The target is a SnoaL-like domain-containing protein from Pseudonocardiaceae.

Target sequence: MVTTHPANGHHPNVQVLRALYADLSSIGRYTTDDVVLHRADRTVENPQPIVGRDEVIAHETAFVEVTNGTLVMDVEHIASNDNFGAVFGVIRLKQPRPTVMPFCGLWRFENGKIAEHWENAYDPPALLQVLTEPASPS

Starting minibinder: KKADWKKQMLEIILEIIVEMLDEDDKDTLKALKQFLEQLAQQFSADDSDDKEFVKEIEDIMDDDEIEEWRKKRKKR

A model of the two together, with the target as the first chain:
Amino acid sequence: MVTTHPANGHHPNVQVLRALYADLSSIGRYTTDDVVLHRADRTVENPQPIVGRDEVIAHETAFVEVTNGTLVMDVEHIASNDNFGAVFGVIRLKQPRPTVMPFCGLWRFENGKIAEHWENAYDPPALLQVLTEPASPS
Amino acid sequence: KKADWKKQMLEIILEIIVEMLDEDDKDTLKALKQFLEQLAQQFSADDSDDKEFVKEIEDIMDDDEIEEWRKKRKKR
Repeated sequence: MVTTHPANGHHPNVQVLRALYADLSSIGRYTTDDVVLHRADRTVENPQPIVGRDEVIAHETAFVEVTNGTLVMDVEHIASNDNFGAVFGVIRLKQPRPTVMPFCGLWRFENGKIAEHWENAYDPPALLQVLTEPASPS
Repeated sequence: KKADWKKQMLEIILEIIVEMLDEDDKDTLKALKQFLEQLAQQFSADDSDDKEFVKEIEDIMDDDEIEEWRKKRKKR
């Protein structure tokens, strides 16, 4: 059933976000050309966003690859309206080493396409440390 | 246009907060409030529109405001 609500869990943008969190490498299907992504490890002093569909695809694909296919984005709460969506849940991964961490994804939409995304992790330095462990450099 | 999506962001965040309260998920709510504090810091420049947005974010993290909103939504 499709309804015309200002915000709810049944909004079409919710379906986009559910599909995306089930397969992060597919993010390019849902974005504008000039999408902006704000990394979980950003700081006030170093905010450097990722800009562009290809760059965002590469970012999400690297996350999937560095976790060797063990990454699960376990969605617990999700809602969206026409212009903004939010997802809260738990990052679960087993490689490079077992990690469980709450996350929040904030998503801005333009006409059903993702225009901007803020990644948030509960402990960004801890997540970065796991994702950069030495199993990958050689 | 940008002002509109900020209001919609706050509405969605409030909806999720109320859902967390209805499920008695206080640890998850604490994590979400921490995420909102980080977001507010990124908008705390001298721009007056950003100052209003930061104040609205801080207001929705206020437990009394959340309970008033929650009671309002329950009657739907």

All structures and effects on binding are computed estimates, untested by experiment.

## Trial 1: D47R/E65Y

The binder's Asp47, in helix 2, and Glu65, in helix 4, make no lasting contact with the target. Does D47R/E65Y help or hurt?

It is predicted to help, and becomes the baseline. Neither new residue settles against the target, and binder Ile12 loses contact with target Phe84, so the contacts do not explain the gain.

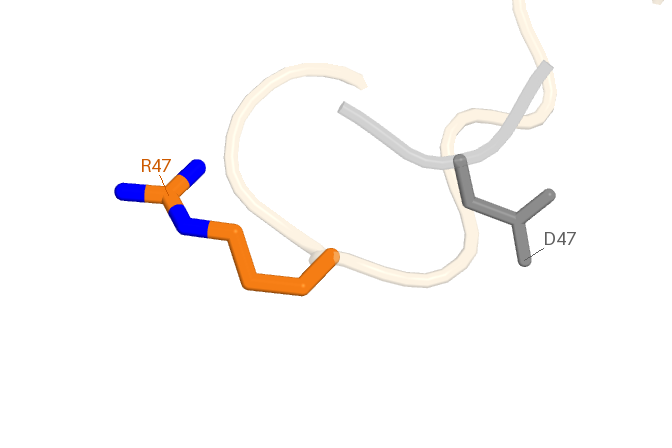
D47R, with the old side chain gray and the new one orange; target residues, otherwise blue, are too distant to appear. These views use one predicted model apiece and draw its polar contacts as dashes; only those that persist from model to model count as bonds in the text.

## Trial 2: M9L/L39A

Binder Met9, in helix 1, rests on target Phe84, and binder Leu39, in helix 2, on target Leu106. Would M9L/L39A tighten or loosen the grip?

Tighten it greatly, by prediction, and both changes are kept. Leu9 reaches both Phe84 and Leu106, while Ala39 meets target Trp118. The binder shifts: its Ile12 gains target Phe84 and Gly85 but leaves Asn81, its Ile16 gains Val87, and its Trp5 leaves Arg108 and Trp118. Less bulk at 39 may let the helices settle better on the target's strands, though either change could be responsible.

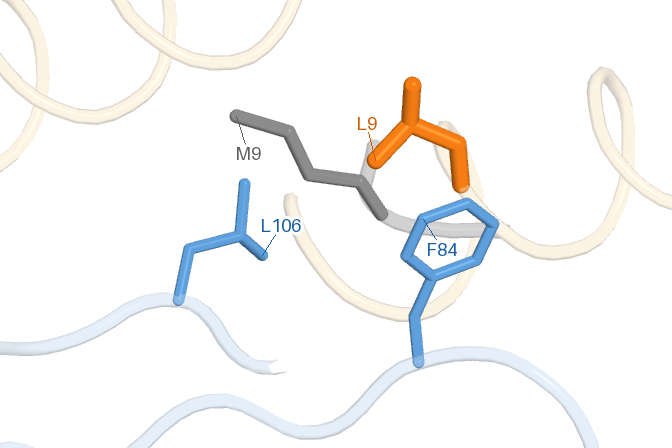
M9L beside target Phe84 and Leu106.

## Trial 3: D27Y/F43E

In binder helix 2, Asp27 grazes target Tyr122, while Phe43 lies against target Phe84, Arg108 and Trp118. Is D27Y/F43E a poorer binder than the baseline?

Yes, it is predicted to be far poorer, and is dropped. No reliable bound arrangement emerges. Replacing a ring with a carboxylate beside aromatic neighbours is a plausible cause, although Tyr27 may contribute.

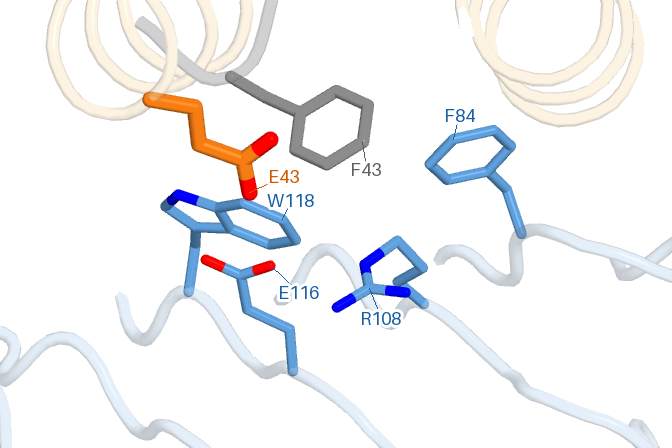
F43E overlaid on the baseline pose, with target Phe84, Arg108, Glu116 and Trp118.

## Trial 4: E19W/F43Y

Binder Glu19, in helix 1, leans on target His77, and binder Phe43 on target Phe84, Arg108 and Trp118. Is E19W/F43Y predicted to be the better binder here?

No, it is predicted to be much worse, so the baseline stands. The binder moves, leaving Trp19 without a steady partner and Tyr43 just brushing His77. Binder Thr28, Phe35 and Gln42 lose their respective contacts with target Phe88, Leu106 and Trp118. The bulky tryptophan may drive the movement, but it is not tested alone.

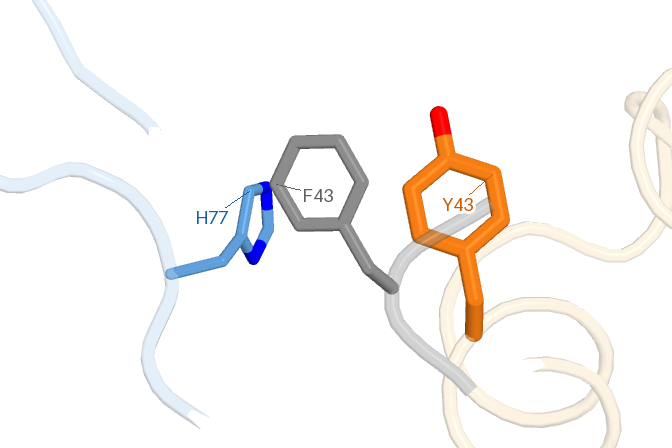
F43Y near target His77, with the old binder overlaid on the new pose.

## Trial 5: I12A/E15K

In binder helix 1, Ile12 covers target Ala79, Ser80, Phe84 and Gly85, while Glu15 skims Ala79. Does I12A/E15K help or hurt?

It hurts predicted binding badly and is discarded. The variant cannot be placed with confidence. Alanine probably leaves too much of this patch uncovered, and the charge reversal at 15 may also matter.

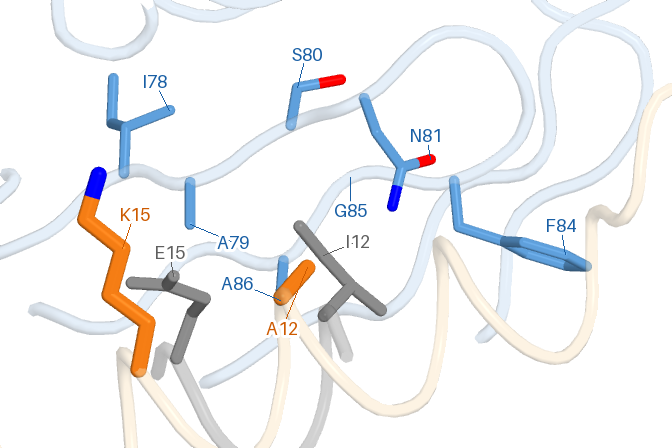
I12A/E15K on the baseline pose, with target residues including Ala79, Ser80, Phe84 and Gly85.

## Trial 6: I16E/F35V

Binder Ile16, in helix 1, touches target His77, Ala86 and Val87. Binder Phe35, in helix 2, spans target Cys104 to Leu106 and Trp118 to Asn120. Would I16E/F35V tighten or loosen the grip?

The modelled grip loosens sharply, and the baseline stays. No dependable pose remains. Burying a charge at 16 is likely costly, and valine is probably too short to bridge two strands as the ring does.

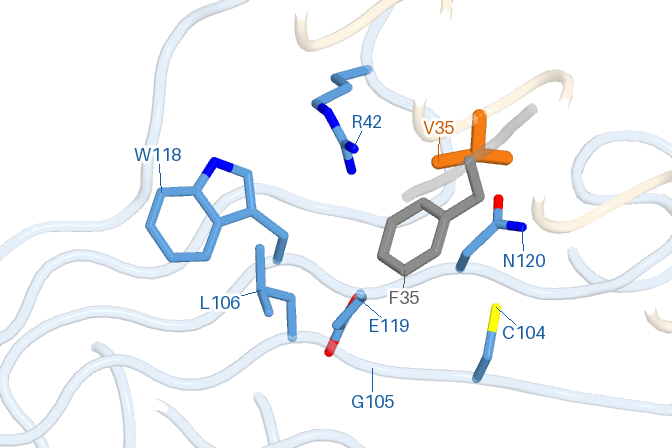
F35V on the baseline pose, amid target residues including Cys104, Leu106, Trp118 and Asn120.

## Trial 7: F35Q/A39D

Binder Phe35 bridges those same strands, and Ala39, a helical turn away, touches target Trp118. Is F35Q/A39D a poorer binder than the baseline?

Yes, far poorer by prediction, so it is set aside. Gln35 keeps only target Asn120. Asp39 retains Trp118 and adds a salt bridge to target Arg42 and a hydrogen bond to Asn120, while binder Leu32 gains target Phe88. The new polar bonds apparently cannot repay the lost aromatic packing and the cost of shedding water.

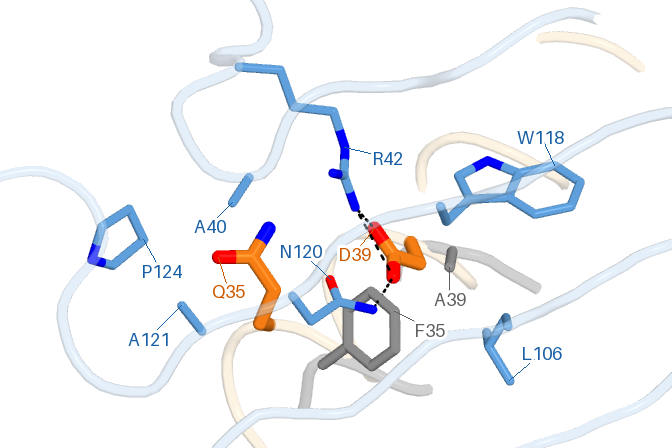
F35Q/A39D with target residues including Arg42, Leu106, Trp118 and Asn120.

## Trial 8: I12K/A40L

Binder Ile12 sits on target Ala79, Ser80, Phe84 and Gly85, while binder Ala40, in helix 2, only just reaches target Leu106. Is I12K/A40L predicted to be the better binder?

No, it is predicted to be far worse and is not kept. Its placement is uncertain. Lysine's charge probably suits this largely nonpolar patch poorly, and Leu40 could add crowding.

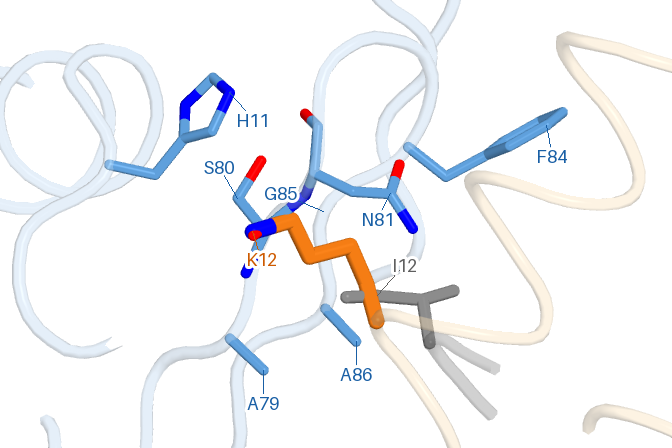
I12K on the baseline pose, facing target residues including Ala79, Phe84 and Gly85.

## Trial 9: F43Y/A45R

In binder helix 2, Phe43 contacts target Phe84, Arg108 and Trp118, whereas Ala45 has no regular partner. Does F43Y/A45R help or hurt?

It helps, by prediction, and becomes the baseline. Tyr43 keeps the same neighbours, and Arg45 makes no steady contact. Tyrosine preserves the ring and adds a hydroxyl that may suit this partly polar site, but the contacts do not reveal which change matters. The result also points toward Trp19 as the trouble in trial 4.

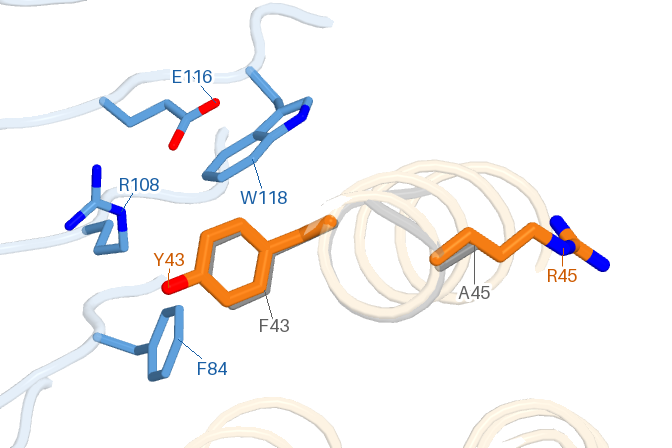
F43Y/A45R with target Phe84, Arg108, Glu116 and Trp118.

## Trial 10: Q8N/A31F

Binder Gln8, in helix 1, hydrogen-bonds to the target loop of Asn81, Asp82 and Asn83. Binder Ala31, in helix 2, touches target Tyr122. Would Q8N/A31F tighten or loosen the grip?

Likely neither: predicted binding is similar, and the baseline stays. Asn8 keeps bonds to Asn81 and Asn83 but loses those to the backbone of Asp82 and Asn83. Phe31 spreads across target Phe88, Pro102 to Cys104, and Asn120 to Tyr122. Binder Ile16 and Met20 gain target Ile78 and His77, respectively. The extra packing may offset the lost bonds, or both may matter little.

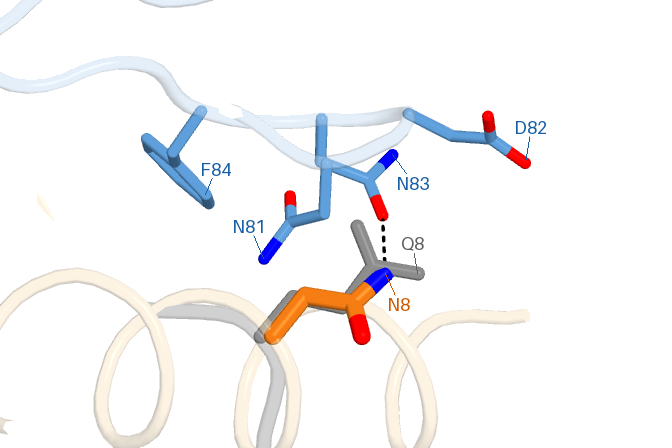
Q8N beside target Asn81, Asp82, Asn83 and Phe84.

## Trial 11: Q8K/E11D

Binder Gln8 bonds to that loop, while Glu11, on the same helix, lightly brushes target Ala7 and Asn81. Is Q8K/E11D a poorer binder than the baseline?

Yes, it is expected to be much poorer, and is dropped. No convincing complex forms. Lysine cannot both donate and accept hydrogen bonds as an amide does, and aspartate favors helices less than glutamate, so either could be responsible.

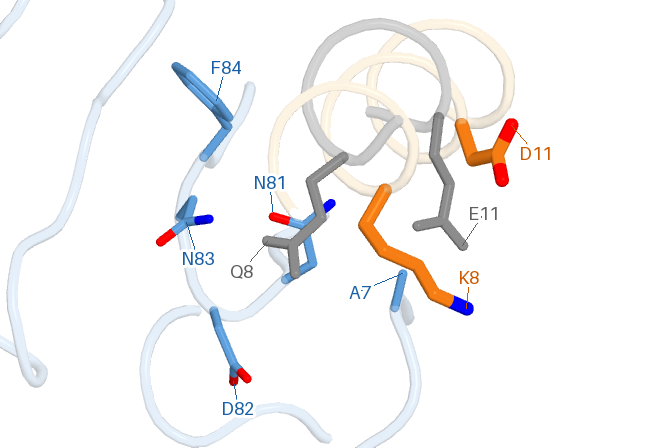
Q8K/E11D on the baseline pose, with target Ala7 and Asn81 to Phe84.

## Trial 12: Q8N/D27R

Binder Gln8 holds the target's Asn81 to Asn83 loop, and binder Asp27 sits at the fringe of target Tyr122. Is Q8N/D27R predicted to be the better binder?

No, the prediction is far worse, and the baseline remains. The pose is unresolved. Since Asn8 is tolerated in trial 10, suspicion falls on Arg27, unless Phe31 was compensating there. Asp27's faint contact does not explain the loss; its charge may matter.

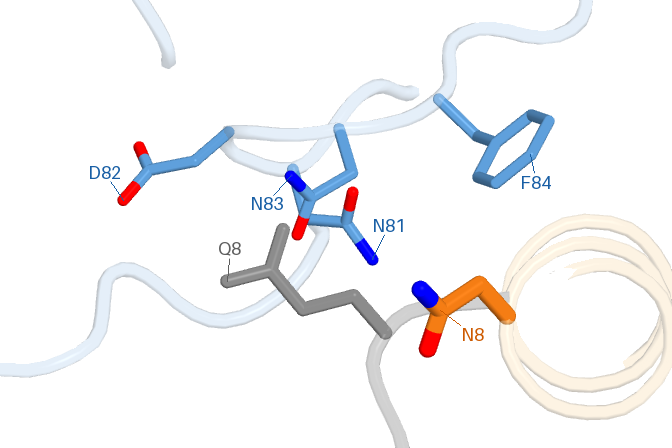
Q8N with target residues Asn81 to Phe84.

## Trial 13: F35R/Y43Q

Binder Phe35 and Tyr43 both touch target Trp118, the former also covering Cys104 to Leu106 and the latter Phe84 and Arg108. Does F35R/Y43Q help or hurt?

It hurts severely in the prediction and is discarded. No trustworthy pose is found. Both rings give way to flexible polar side chains, which probably strips helix 2 of much of its packing against the target.

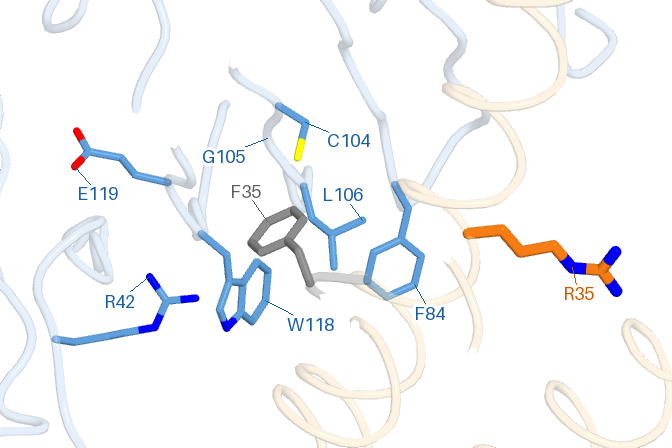
F35R on the baseline pose, with target residues including Arg42, Cys104, Leu106 and Trp118.

## Trial 14: Q8N/I12V

Binder Gln8 bonds to the target's Asn81 loop, and binder Ile12 covers target Ala79, Ser80, Phe84 and Gly85. Would Q8N/I12V tighten or loosen the grip?

Probably neither, as computed, so the baseline is unchanged. Asn8 again keeps part of the loop bonding. Val12 gives up only Ser80, and binder Ile16 gains target Ile78. Valine's branched, nonpolar shape seems to preserve the packing that matters.

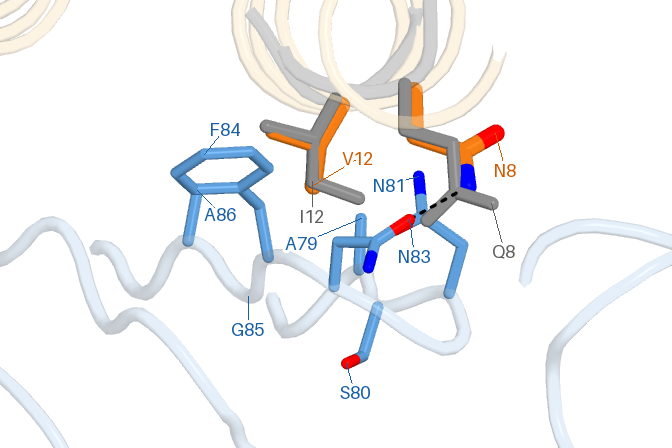
Q8N/I12V with target residues including Ala79, Asn81, Asn83 and Phe84.

## Trial 15: I12V/V18G

Binder Ile12 occupies the patch around target Ala79 and Phe84, while Val18, also in helix 1, has no consistent target contact. Is I12V/V18G a poorer binder than the baseline?

No, it is predicted to be about equivalent, though it is not adopted. Val12 trades target Ser80 for Ala86, and binder Ile16 again reaches target Ile78. Glycine often destabilizes helices, but seems tolerable at this position.

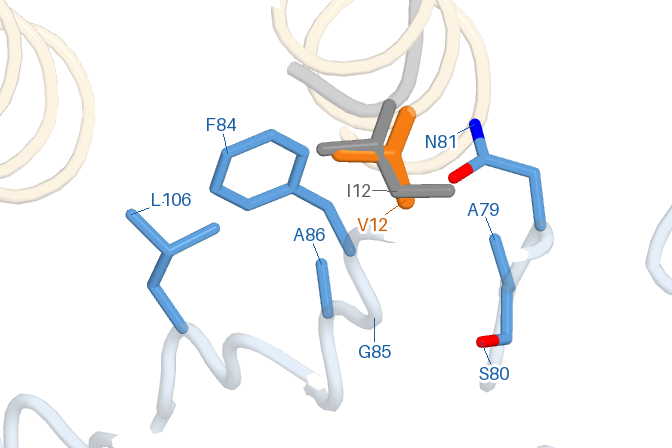
I12V among target residues including Ala79, Phe84, Gly85 and Ala86.

## Trial 16: E11V/Q42M

Binder Glu11 grazes target Ala7 and Asn81, and binder Gln42, in helix 2, hydrogen-bonds to target Trp118. Is E11V/Q42M predicted to be the better binder?

No, it is predicted to be much worse and is rejected. The binder has no well-defined placement. Methionine probably cannot replace the amide's hydrogen bond, but Glu11 is also replaced in trial 11, so its loss may contribute.

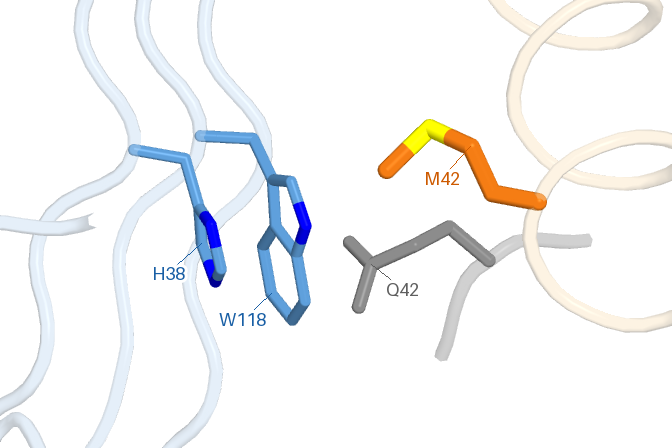
Q42M on the baseline pose, beside target His38 and Trp118.

## Trial 17: E15K/Q42F

Binder Glu15 makes glancing contact with target Ala7 and Ala79, while binder Gln42 bonds to target Trp118. Does E15K/Q42F help or hurt?

It hurts predicted binding greatly, and the baseline holds. The docking is again uncertain. Phenylalanine removes a hydrogen-bonding group and may crowd the site, yet Lys15, shared with trial 5, could equally be the cause.

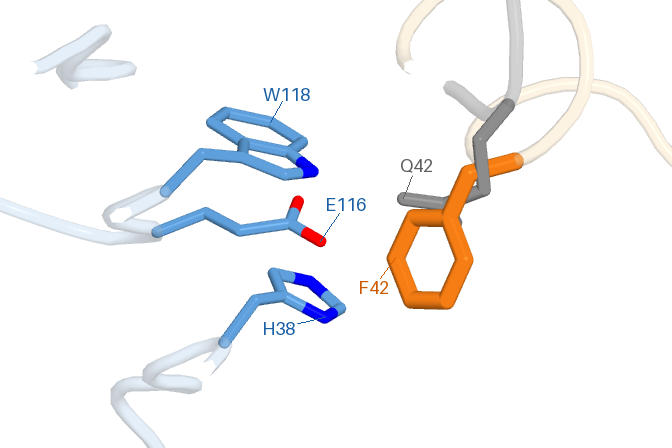
Q42F on the baseline pose, with target His38, Glu116 and Trp118.

## What this target wants

The best design is that of trial 9, which carries M9L/L39A/F43Y/A45R/D47R/E65Y. Its interface is confidently modelled, and it is predicted to bind far better than the start.

Final sequence: KKADWKKQLLEIILEIIVEMLDEDDKDTLKALKQFLEQAAQQYSRDRSDDKEFVKEIEDIMDDDYIEEWRKKRKKR

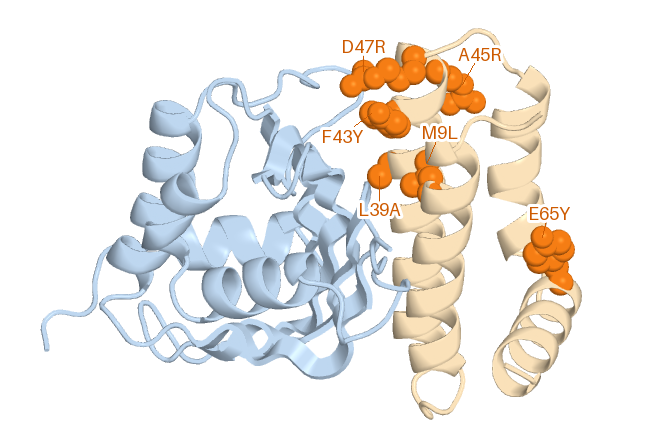
The final complex, with the target pale blue, the binder pale orange and side chains that differ from the start as orange spheres.

The predictions favor two helices laying nonpolar side chains across the target's strands. On binder helix 1, that means leucine at 9 against target Phe84 and Leu106, isoleucine or valine at 12 over Ala79 and Gly85, and isoleucine at 16 near Ala86. An amide at 8, glutamine or asparagine, bonds to the target's Asn81 to Asn83 loop.

On helix 2, they favor surrounding target Trp118 with phenylalanine at 35, a small alanine at 39, glutamine at 42 and an aromatic ring at 43. The largest predicted gain comes from pairing binder Leu9 with Ala39.

They disfavor charges at 12 and 16, alanine at 12, and loss of the rings at 35 and 43. Variants replacing binder Glu11, Glu15 or Asp27 also fare poorly, despite those residues' slight contacts. Because every change is tried in a pair, these preferences remain inferences, and added contacts alone do not ensure better predicted binding.